# Side-chain substitutions at a nanobody interface with a phage-domain protein

The target was the conserved phage C-terminal domain-containing protein from Adlercreutzia equolifaciens.

Target sequence: QEQETRPAEPPEPSVFDVAEPSDEDVRRVVSCINRVARKRLSADTPSVREPIAIRLAQGRTVDELCSVATCKARQWAGWEQAKARLVPKTLFGRKFDEYLADAEEGGGSDAEDERYSGAW

Starting nanobody, numbered sequentially: QVQLVESGGGSVQAGGSLRLSCAASGYTFSEGSVGWFRQAPGKEREGVAALVWELGYTYYADSVKGRFTVSLDNAKNTVYLQMNSLKPEDTALYYCAAPSPGRRLSIFREYFDYWGQGTQVTVSA

Computed backbone of the complex, before any changes:
């Protein structure tokens, strides 16, 4: 006799439980960062590779990571420290969830909200 | 020769705390990553926490987030796992581990070649 069981959704799998992402995917993210931030990072540098690999292992896509980099390169345009901060450690580190949310909202909605809010 | 030695395990009631230590010789924790893993009887070994000091990066399994904290005492070359709000399901043999030099900043299980012998943590209801 067969029994249906399971609760709703389990938590996301731990990065410890999934295979390391492909080198090709890591290189695609590095290529994107180099293009949008005008850098020459290498996918062979551990401090470049590992932040990218961890987010991909958590189920993020190359396109999502590239969207974060693109969004921040635009938002931080003209800021003198932007070049030093447009690196995987910063982009995909502690504030990654915030940065991804910004990128998904088009990156400009806060400016529009600020303009509207300031009228009041 | 890399050697990792865990200590600090023991028995504690649910809700209690323990601090595990991992001391290393032949490996410098500030120059490579370190992971804490655990294995309960009849279960596969699972990753618990990782520290990549060079990157300022920590990672925790969802089951321990907010309760466990990994840290490094650089002067003693010793990594700690502070375990708070312990639950019976945290009962396991706890290992510290380090990756091979070729993947020194990796936190992926398959690159962890150096392992301690483990320290037992038992949490009673």
């Amino acid at each position: 006799q067969e029994q249906e069981t399971r609760p709703a959704e389990p938590p996301e799998p731990s990065v410890f439980d999934v295979a390391e992402p492909s080198d090709e995917d890591v290189r695609r993210v590095v290529s994107c960062i180099n293009r949008v931030a005008r850098k020459r990072l290498s996918a062979d540098t551990p401090s470049v590779r590992e932040p990218i690999a961890i987010r991909l292992a958590q189920g993020r896509t190359v396109d999502e990571l590239c969207s974060v980099a693109t969004c921040k390169a635009r938002q931080w345009a003209g800021w003198e420290q932007a070049k030093a901060r447009l690196v995987p450690k910063t982009l995909f580190g502690r504030k990654f969830d915030e940065y991804l949310a910004d990128a998904e909202e088009g990156g400009g909605s806060d400016a529009e909200d600020e303009r509207y809010s300031g009228a009041w | 020769q890399v050697q990792l030695v865990e200590s600090g395990g023991g028995s504690v009631q649910a809700g209690g705390s323990l601090r595990l230590s991992c001391a290393a010789s032949g490996y410098t924790f500030s120059e490579g990553s370190v992971g804490w893993f655990r294995q309960a009887p009849g279960k596969e070994r699972e990753g618990v926490a990782a520290l990549v000091w060079e990157l300022g990066y920590t990672y925790y399994a969802d089951s321990v987030k907010g309760r466990f904290t990994v840290s490094l005492d650089n002067a003693k070359n010793t990594v700690y796992l502070q375990m708070n709000s312990l639950k019976p399901e945290d009962t396991a043999l706890y290992y510290c581990a380090a990756p091979s030099p070729g993947r020194r900043l990796s936190i992926f299980r398959e690159y962890f070649d150096y392992w301690g012998q483990g320290t037992q943590v038992t949490v009673s209801a």

All structures and binding effects described here were predicted by computation, and none was measured experimentally.

## CDR3 and the target's acidic residues

The first mutant changed isoleucine 107 to valine, glutamate 110 to arginine and tyrosine 111 to histidine, all in the binder's CDR3 loop. Predicted binding was stronger. Glu110 had sat near the like charge of target Glu20, whereas Arg110 formed a salt bridge with it. Val107 kept the contacts with target Val15 and Ile54, and His111 lost the tyrosine's hydrogen bond to Glu20. Turning repulsion into attraction was the likeliest benefit, though it was not tested alone. All three substitutions entered the baseline.

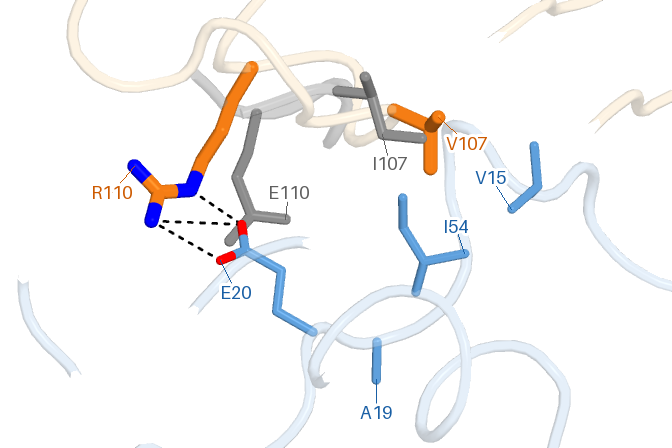
Isoleucine 107 to valine and glutamate 110 to arginine, with old side chains gray, new ones orange, and target Val15, Glu20 and Ile54 blue. In every panel, a dashed line is a polar contact in that particular model; some don't hold up in repeat predictions, and the text doesn't count them.

Changing valine 52 to lysine in CDR2 and leucine 105 to lysine in CDR3 was predicted to diminish binding greatly. Val52 had grazed target Ile54, and Leu105 had rested against target Glu50. The mutant could not be placed reliably, so its contacts were unknown, but a nearby glutamate was evidently no guarantee that adding lysines would help.

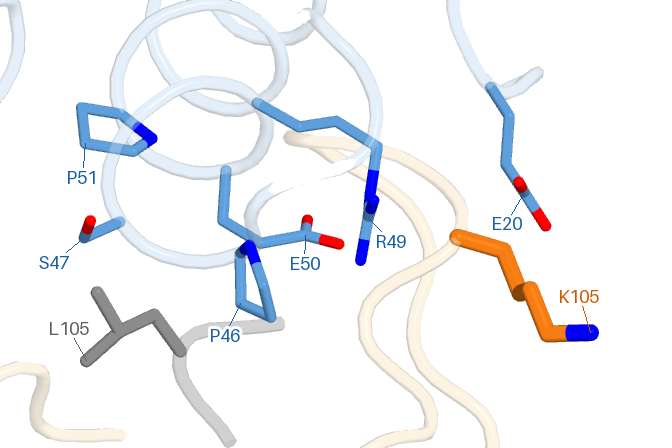
Leucine 105 to lysine, overlaid on the baseline pose near target Arg49 and Glu50.

The next mutant combined tryptophan 53 to glutamine and tyrosine 59 to methionine in CDR2 with arginine 109 to aspartate in CDR3. The predicted effect was strongly negative, and no dependable pose emerged. Trp53 had made a backbone hydrogen bond to target Arg94, and Tyr59 had covered target Ser14, Val15 and Phe16. Arg109 had paired backbones with Phe16 and formed a salt bridge with target Asp17, which an aspartate would probably repel.

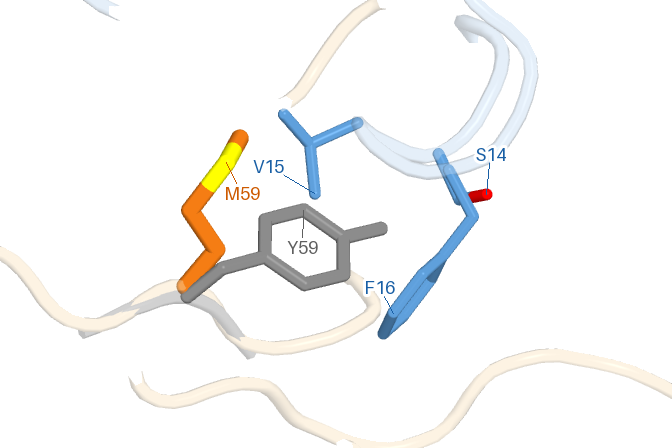
Tyrosine 59 to methionine, overlaid on the baseline pose beside target Ser14, Val15 and Phe16.

With arginine 103 to asparagine and leucine 105 to histidine in CDR3, the nanobody was predicted to bind far more weakly. Arg103 had formed a salt bridge with target Glu50, despite lying near target Arg49. The shorter, neutral Asn103 hardly reached Glu50, and the pose shifted. His105 gained a hydrogen bond to that glutamate, apparently too little compensation.

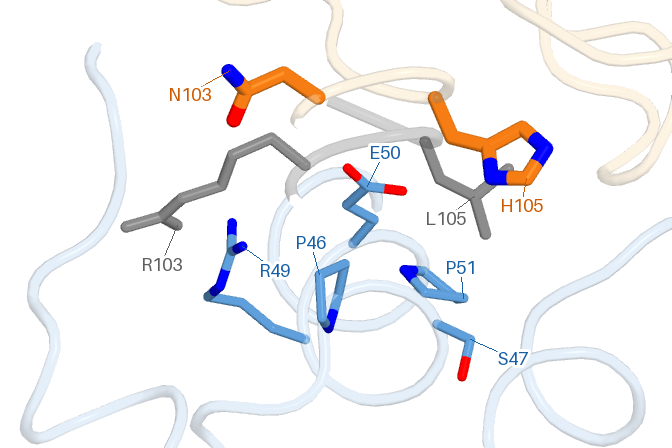
Arginine 103 to asparagine and leucine 105 to histidine, near target Arg49 and Glu50.

## CDR2 near target Arg94, and the length of CDR3

Glycine 56 to arginine in CDR2, together with valine 107 to leucine and arginine 109 to glycine, was computed to be unfavorable. Arg56 lay against target Arg94, a like charge, while Leu107 traded target Val15 and Ile54 for Phe16. Gly109 lost the arginine's links to target Phe16 and Asp17. The binder also moved, separating its Arg103 from target Glu50, so several causes were plausible.

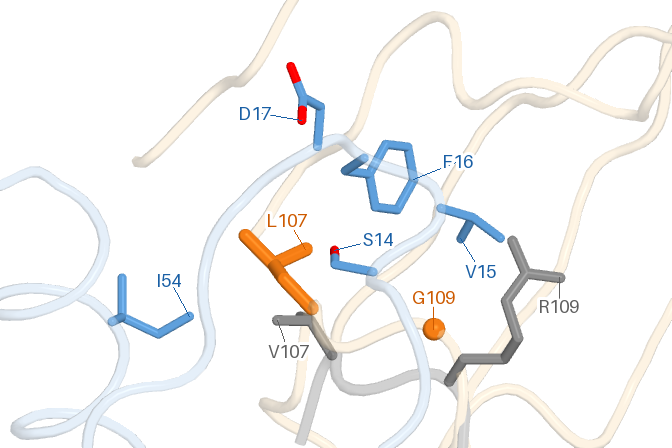
Valine 107 to leucine and arginine 109 to glycine, with target Phe16, Asp17 and Ile54.

Another mutant carried glycine 56 to serine, tyrosine 59 to phenylalanine and arginine 109 to aspartate. Predicted binding was weaker. In a shifted pose, Ser56 hydrogen-bonded to target Arg94, and Phe59 met target Phe16 and Val18. The salt bridges to target Asp17 and Glu50 again disappeared, suggesting that Arg109 had helped hold the whole loop in register.

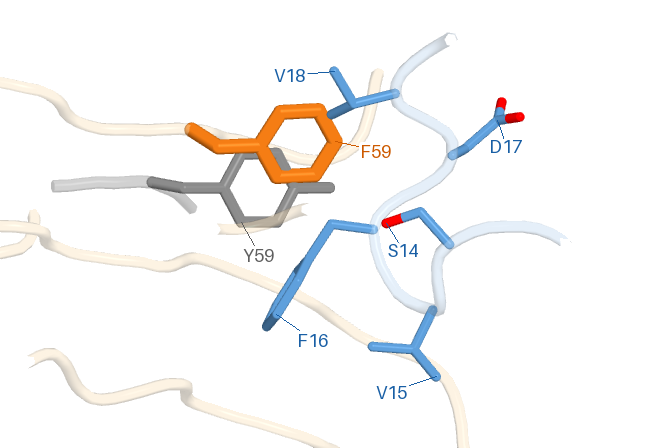
Tyrosine 59 to phenylalanine, beside target Val15, Phe16 and Val18.

Pairing glycine 56 to glutamate with arginine 104 to proline in CDR3 was predicted to boost binding. Where glycine had only brushed target Arg94, Glu56 formed a salt bridge. Arg104 had lacked a steady partner, whereas Pro104 nestled against target Pro46 and may also have stiffened the loop. Either substitution could have supplied the gain, and both joined the baseline.

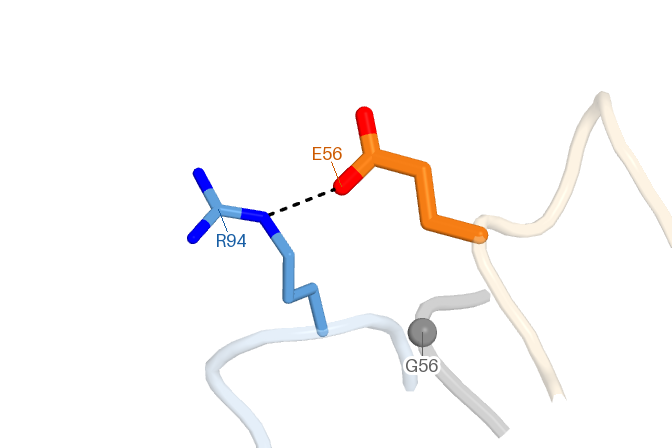
Glycine 56 to glutamate, next to target Arg94.

Proline 104 to alanine and phenylalanine 112 to tyrosine, both in CDR3, had a strongly negative predicted effect. Ala104 lost contact with target Pro46, and Tyr112 lost a marginal contact with target Phe16. The bridge between binder Arg103 and target Glu50 also broke, consistent with the proline positioning its neighbor.

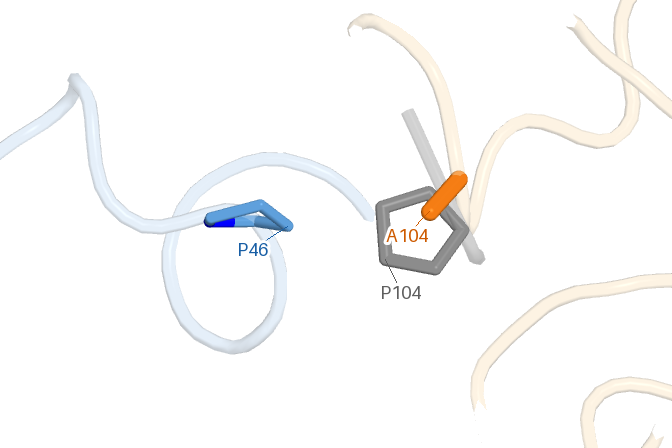
Proline 104 to alanine, next to target Pro46.

A CDR3 mutant with serine 106 to tyrosine, arginine 110 to lysine and histidine 111 to arginine was predicted to bind much more weakly. In the baseline, Arg110 and His111 both engaged target Glu20, by a salt bridge and a hydrogen bond respectively, while Ser106 skimmed target Glu50. The mutant had no reliable pose. Since positive charge was retained, altered geometry or the tyrosine's bulk may have been responsible.

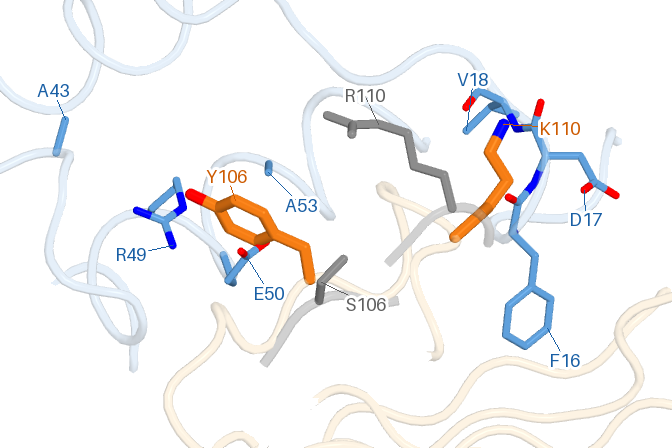
Arginine 110 to lysine and serine 106 to tyrosine, overlaid on the baseline pose near target Asp17 and Glu50.

## The surface around target Phe16, Pro51 and Ile54

Tyrosine 57 to leucine in CDR2, with glycine 102 to serine in CDR3, was computed to be unfavorable. Leu57 still touched target Ile54 but, lacking a hydroxyl, could not keep the hydrogen bond to target Gln58. Ser102 gave up the glycine's faint contact with target Arg49, and nothing new offset these losses.

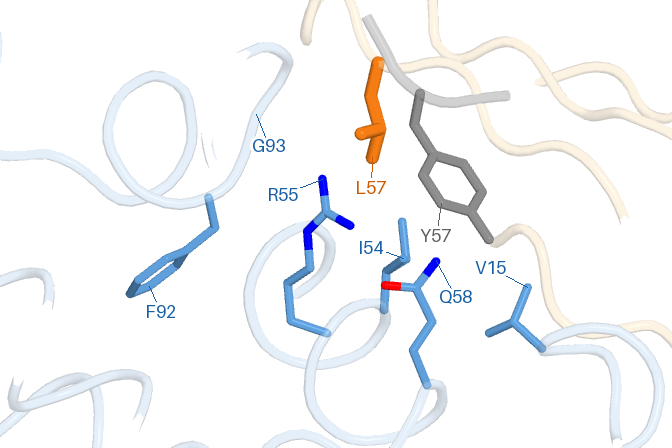
Tyrosine 57 to leucine, near target Ile54, Gln58 and Gly93.

For tyrosine 57 to phenylalanine, leucine 105 to aspartate and valine 107 to isoleucine, predicted binding was far weaker, with no trustworthy pose. Leu105 had lain across target Pro46, Ser47 and Glu50, so aspartate would have put a negative charge beside a glutamate. Phe57 lacked the hydroxyl for target Gln58, while Ile107 merely restored the starting residue.

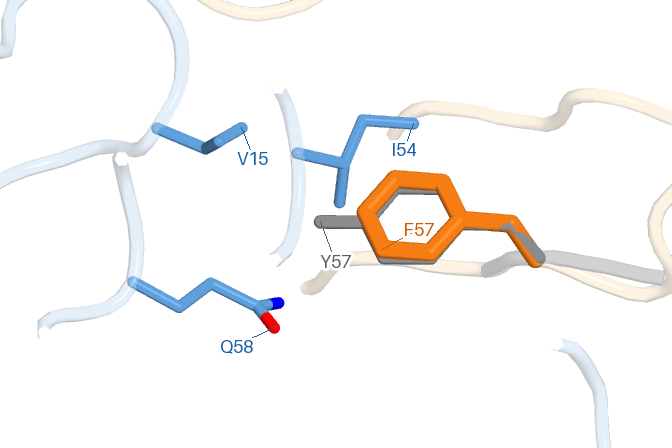
Tyrosine 57 to phenylalanine, overlaid on the baseline pose near target Ile54 and Gln58.

Glutamate 54 to lysine and leucine 55 to phenylalanine in CDR2, plus arginine 103 to glycine, were predicted to diminish binding sharply. The mutant's placement was uncertain, but glycine could not have replaced Arg103's salt bridges to target Glu20 and Glu50. Lys54 may also have repelled target Lys89, and Phe55 may have fitted target Pro51 less well than leucine had.

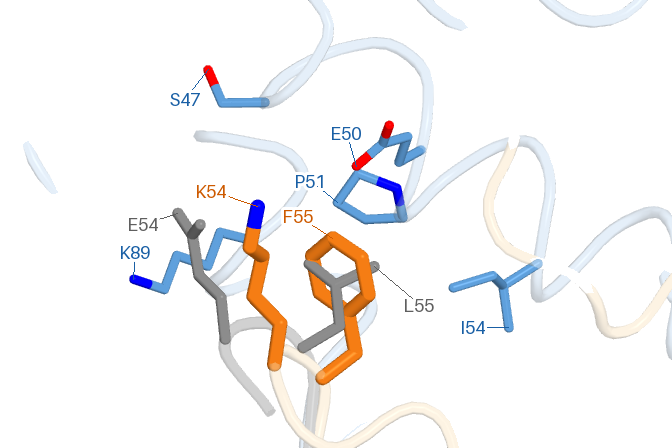
Leucine 55 to phenylalanine and glutamate 54 to lysine, with target Pro51 and Lys89.

Next came alanine 50 to glycine in CDR2, tyrosine 59 to asparagine and valine 107 to serine. The combination was computed to be highly unfavorable and gave no convincing pose. Between them, the original side chains had covered target Val15, Phe16 and Ile54. Smaller or more polar replacements probably left that hydrophobic patch poorly buried.

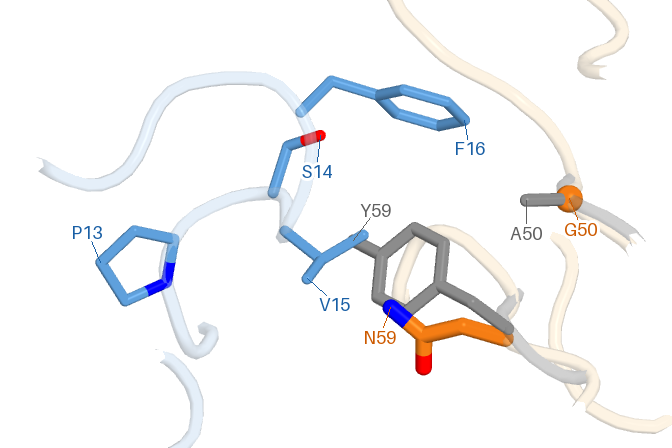
Tyrosine 59 to asparagine and alanine 50 to glycine, overlaid on the baseline pose by target Val15 and Phe16.

The mutant with glutamate 54 to lysine, leucine 55 to glutamate and glycine 102 to glutamate was predicted to bind far more weakly. None of the new residues held a steady contact, and Leu55's packing against target Pro51 was gone, plausibly because a carboxylate suits that nonpolar ring poorly. Binder Leu105 and Arg109 also lost packing against target Ser47 and Phe16, respectively.

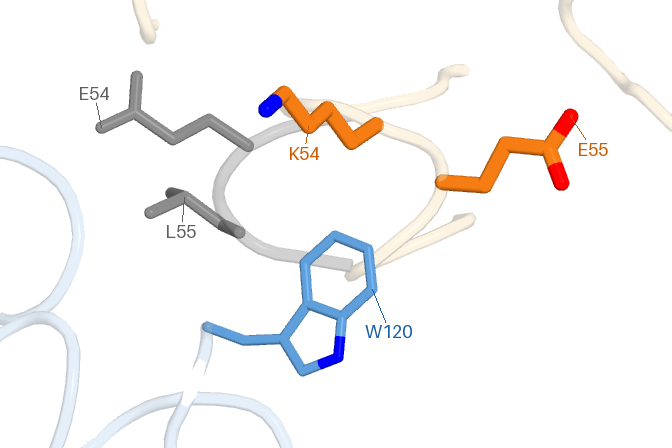
Leucine 55 to glutamate and glutamate 54 to lysine, with the old binder overlaid on the new pose and target Trp120 drawn.

Combining tyrosine 57 to leucine, tyrosine 59 to leucine and glycine 102 to serine made predicted binding much stronger, and this mutant became the baseline. Tyr59 had lain along target Ser14, Val15 and Phe16, whereas Leu59 spanned Phe16 and Ile54. Leu57 left target Ile54 and Gln58 for Gly93. Binder Val107 switched from target Val15 to Phe16, and framework Gly47 gained a backbone hydrogen bond to target Asp17, although binder Phe37 and Phe108 lost some packing.

The substitutions at 57 and 102 had been unfavorable on the same baseline, so Leu59 made the difference in this setting. Its compact, branched side chain probably let the hydrophobic residues settle together differently. Whether it would have helped with Tyr57 still present was not tested.

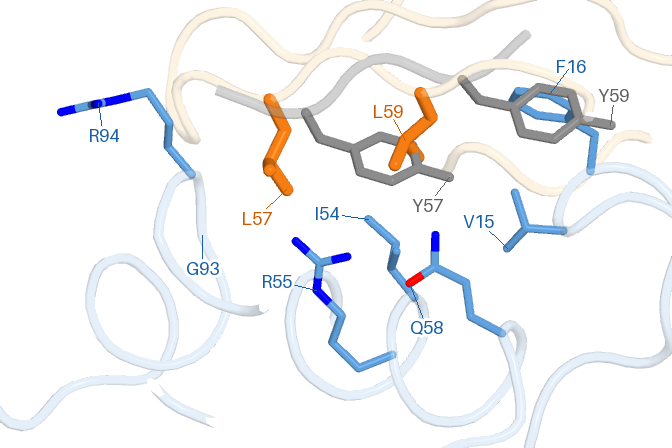
Tyrosine 59 to leucine and tyrosine 57 to leucine, with target Phe16, Ile54 and Gly93.

## The middle of CDR3 and the target helix

Leucine 105 to methionine, valine 107 to methionine and arginine 110 to threonine had a large negative predicted effect. Thr110 lost the salt bridge to target Glu20, while Met105 and Met107 lost target Ser47 and Phe16, respectively. The contacts of binder Gly47 and Pro104 went too. Both the missing charge and a poorer fit of the flexible methionines could have contributed.

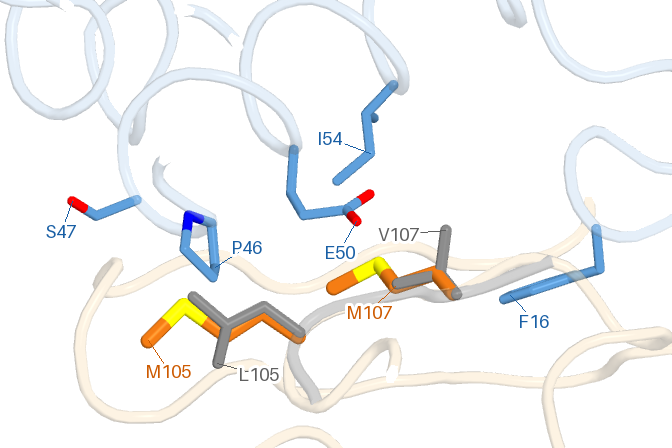
Leucine 105 to methionine and valine 107 to methionine, near target Pro46, Glu50 and Ile54.

Glutamate 54 to proline, serine 106 to glycine and phenylalanine 108 to leucine were together predicted to diminish binding. Pro54 preserved the backbone hydrogen bond to target Lys89, and position 106 stayed peripheral. The clearest change was at 108, where the aromatic ring had covered target Glu20, Ala53 and Ala57 but leucine turned to Phe16. Binder Val107 and Gly47 lost their holds on target Phe16 and Asp17, suggesting that the ring had supported the surrounding arrangement.

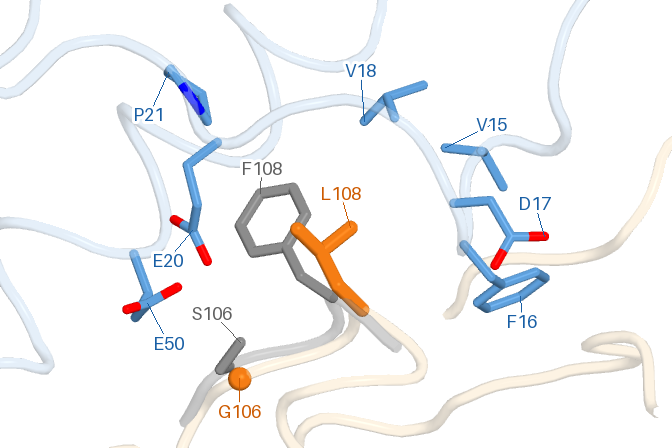
Phenylalanine 108 to leucine and serine 106 to glycine, with target Phe16, Glu20 and Glu50.

With glutamate 56 to proline, leucine 59 to serine and serine 106 to tyrosine, predicted binding was much weaker, and the complex could not be modelled reliably. Glu56 by then only grazed target Arg94, as Ser106 did target Glu50. Serine probably could not fill Leu59's place between target Phe16 and Ile54, though backbone strain from proline or crowding by tyrosine was also possible.

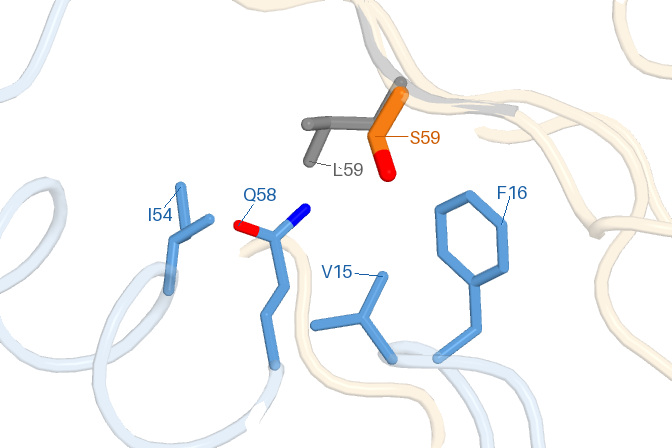
Leucine 59 to serine, overlaid on the baseline pose by target Phe16 and Ile54.

## What the target wants from a binder

The best design carried Glu56, Leu57, Leu59, Ser102, Pro104, Val107, Arg110 and His111. It was predicted to bind far more tightly than the starting nanobody, with a confidently modelled interface.

Its sequence: QVQLVESGGGSVQAGGSLRLSCAASGYTFSEGSVGWFRQAPGKEREGVAALVWELELTLYADSVKGRFTVSLDNAKNTVYLQMNSLKPEDTALYYCAAPSPSRPLSVFRRHFDYWGQGTQVTVSA

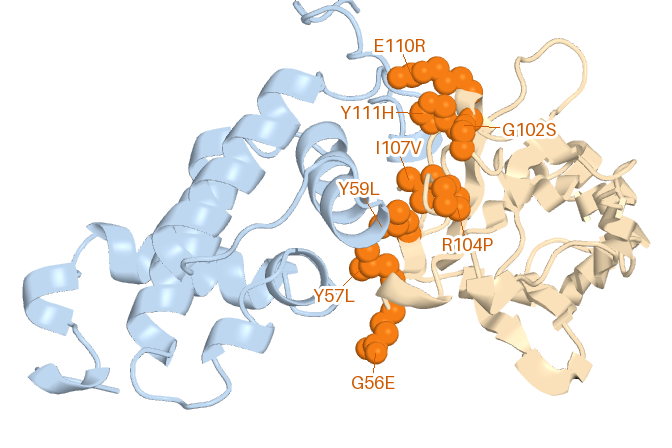
The whole final complex, with the target pale blue, the binder pale orange and side chains that differ from the start as orange spheres.

The predictions favored compact hydrophobic side chains on target Phe16 and Ile54, supplied by binder Ala50, Val107 and especially Leu59. Around them, they favored Leu55 on target Pro51, Pro104 and Leu105 on target Pro46, and aromatic Phe108 over target Ala53 and Ala57.

They also favored arginines facing the target's acids: Arg109 for Asp17, Arg110 for Glu20, and Arg103 for Glu20 and Glu50. Binder His111 added a hydrogen bond to Glu20. The case for binder Glu56 was less firm, since its salt bridge did not persist.

Mutants fared poorly in the predictions when they replaced those arginines, put charges at binder positions 55 or 105, placed small polar residues at 59 or 107, or added tyrosine at 106. Those substitutions always came with others, so each is a provisional thing to avoid.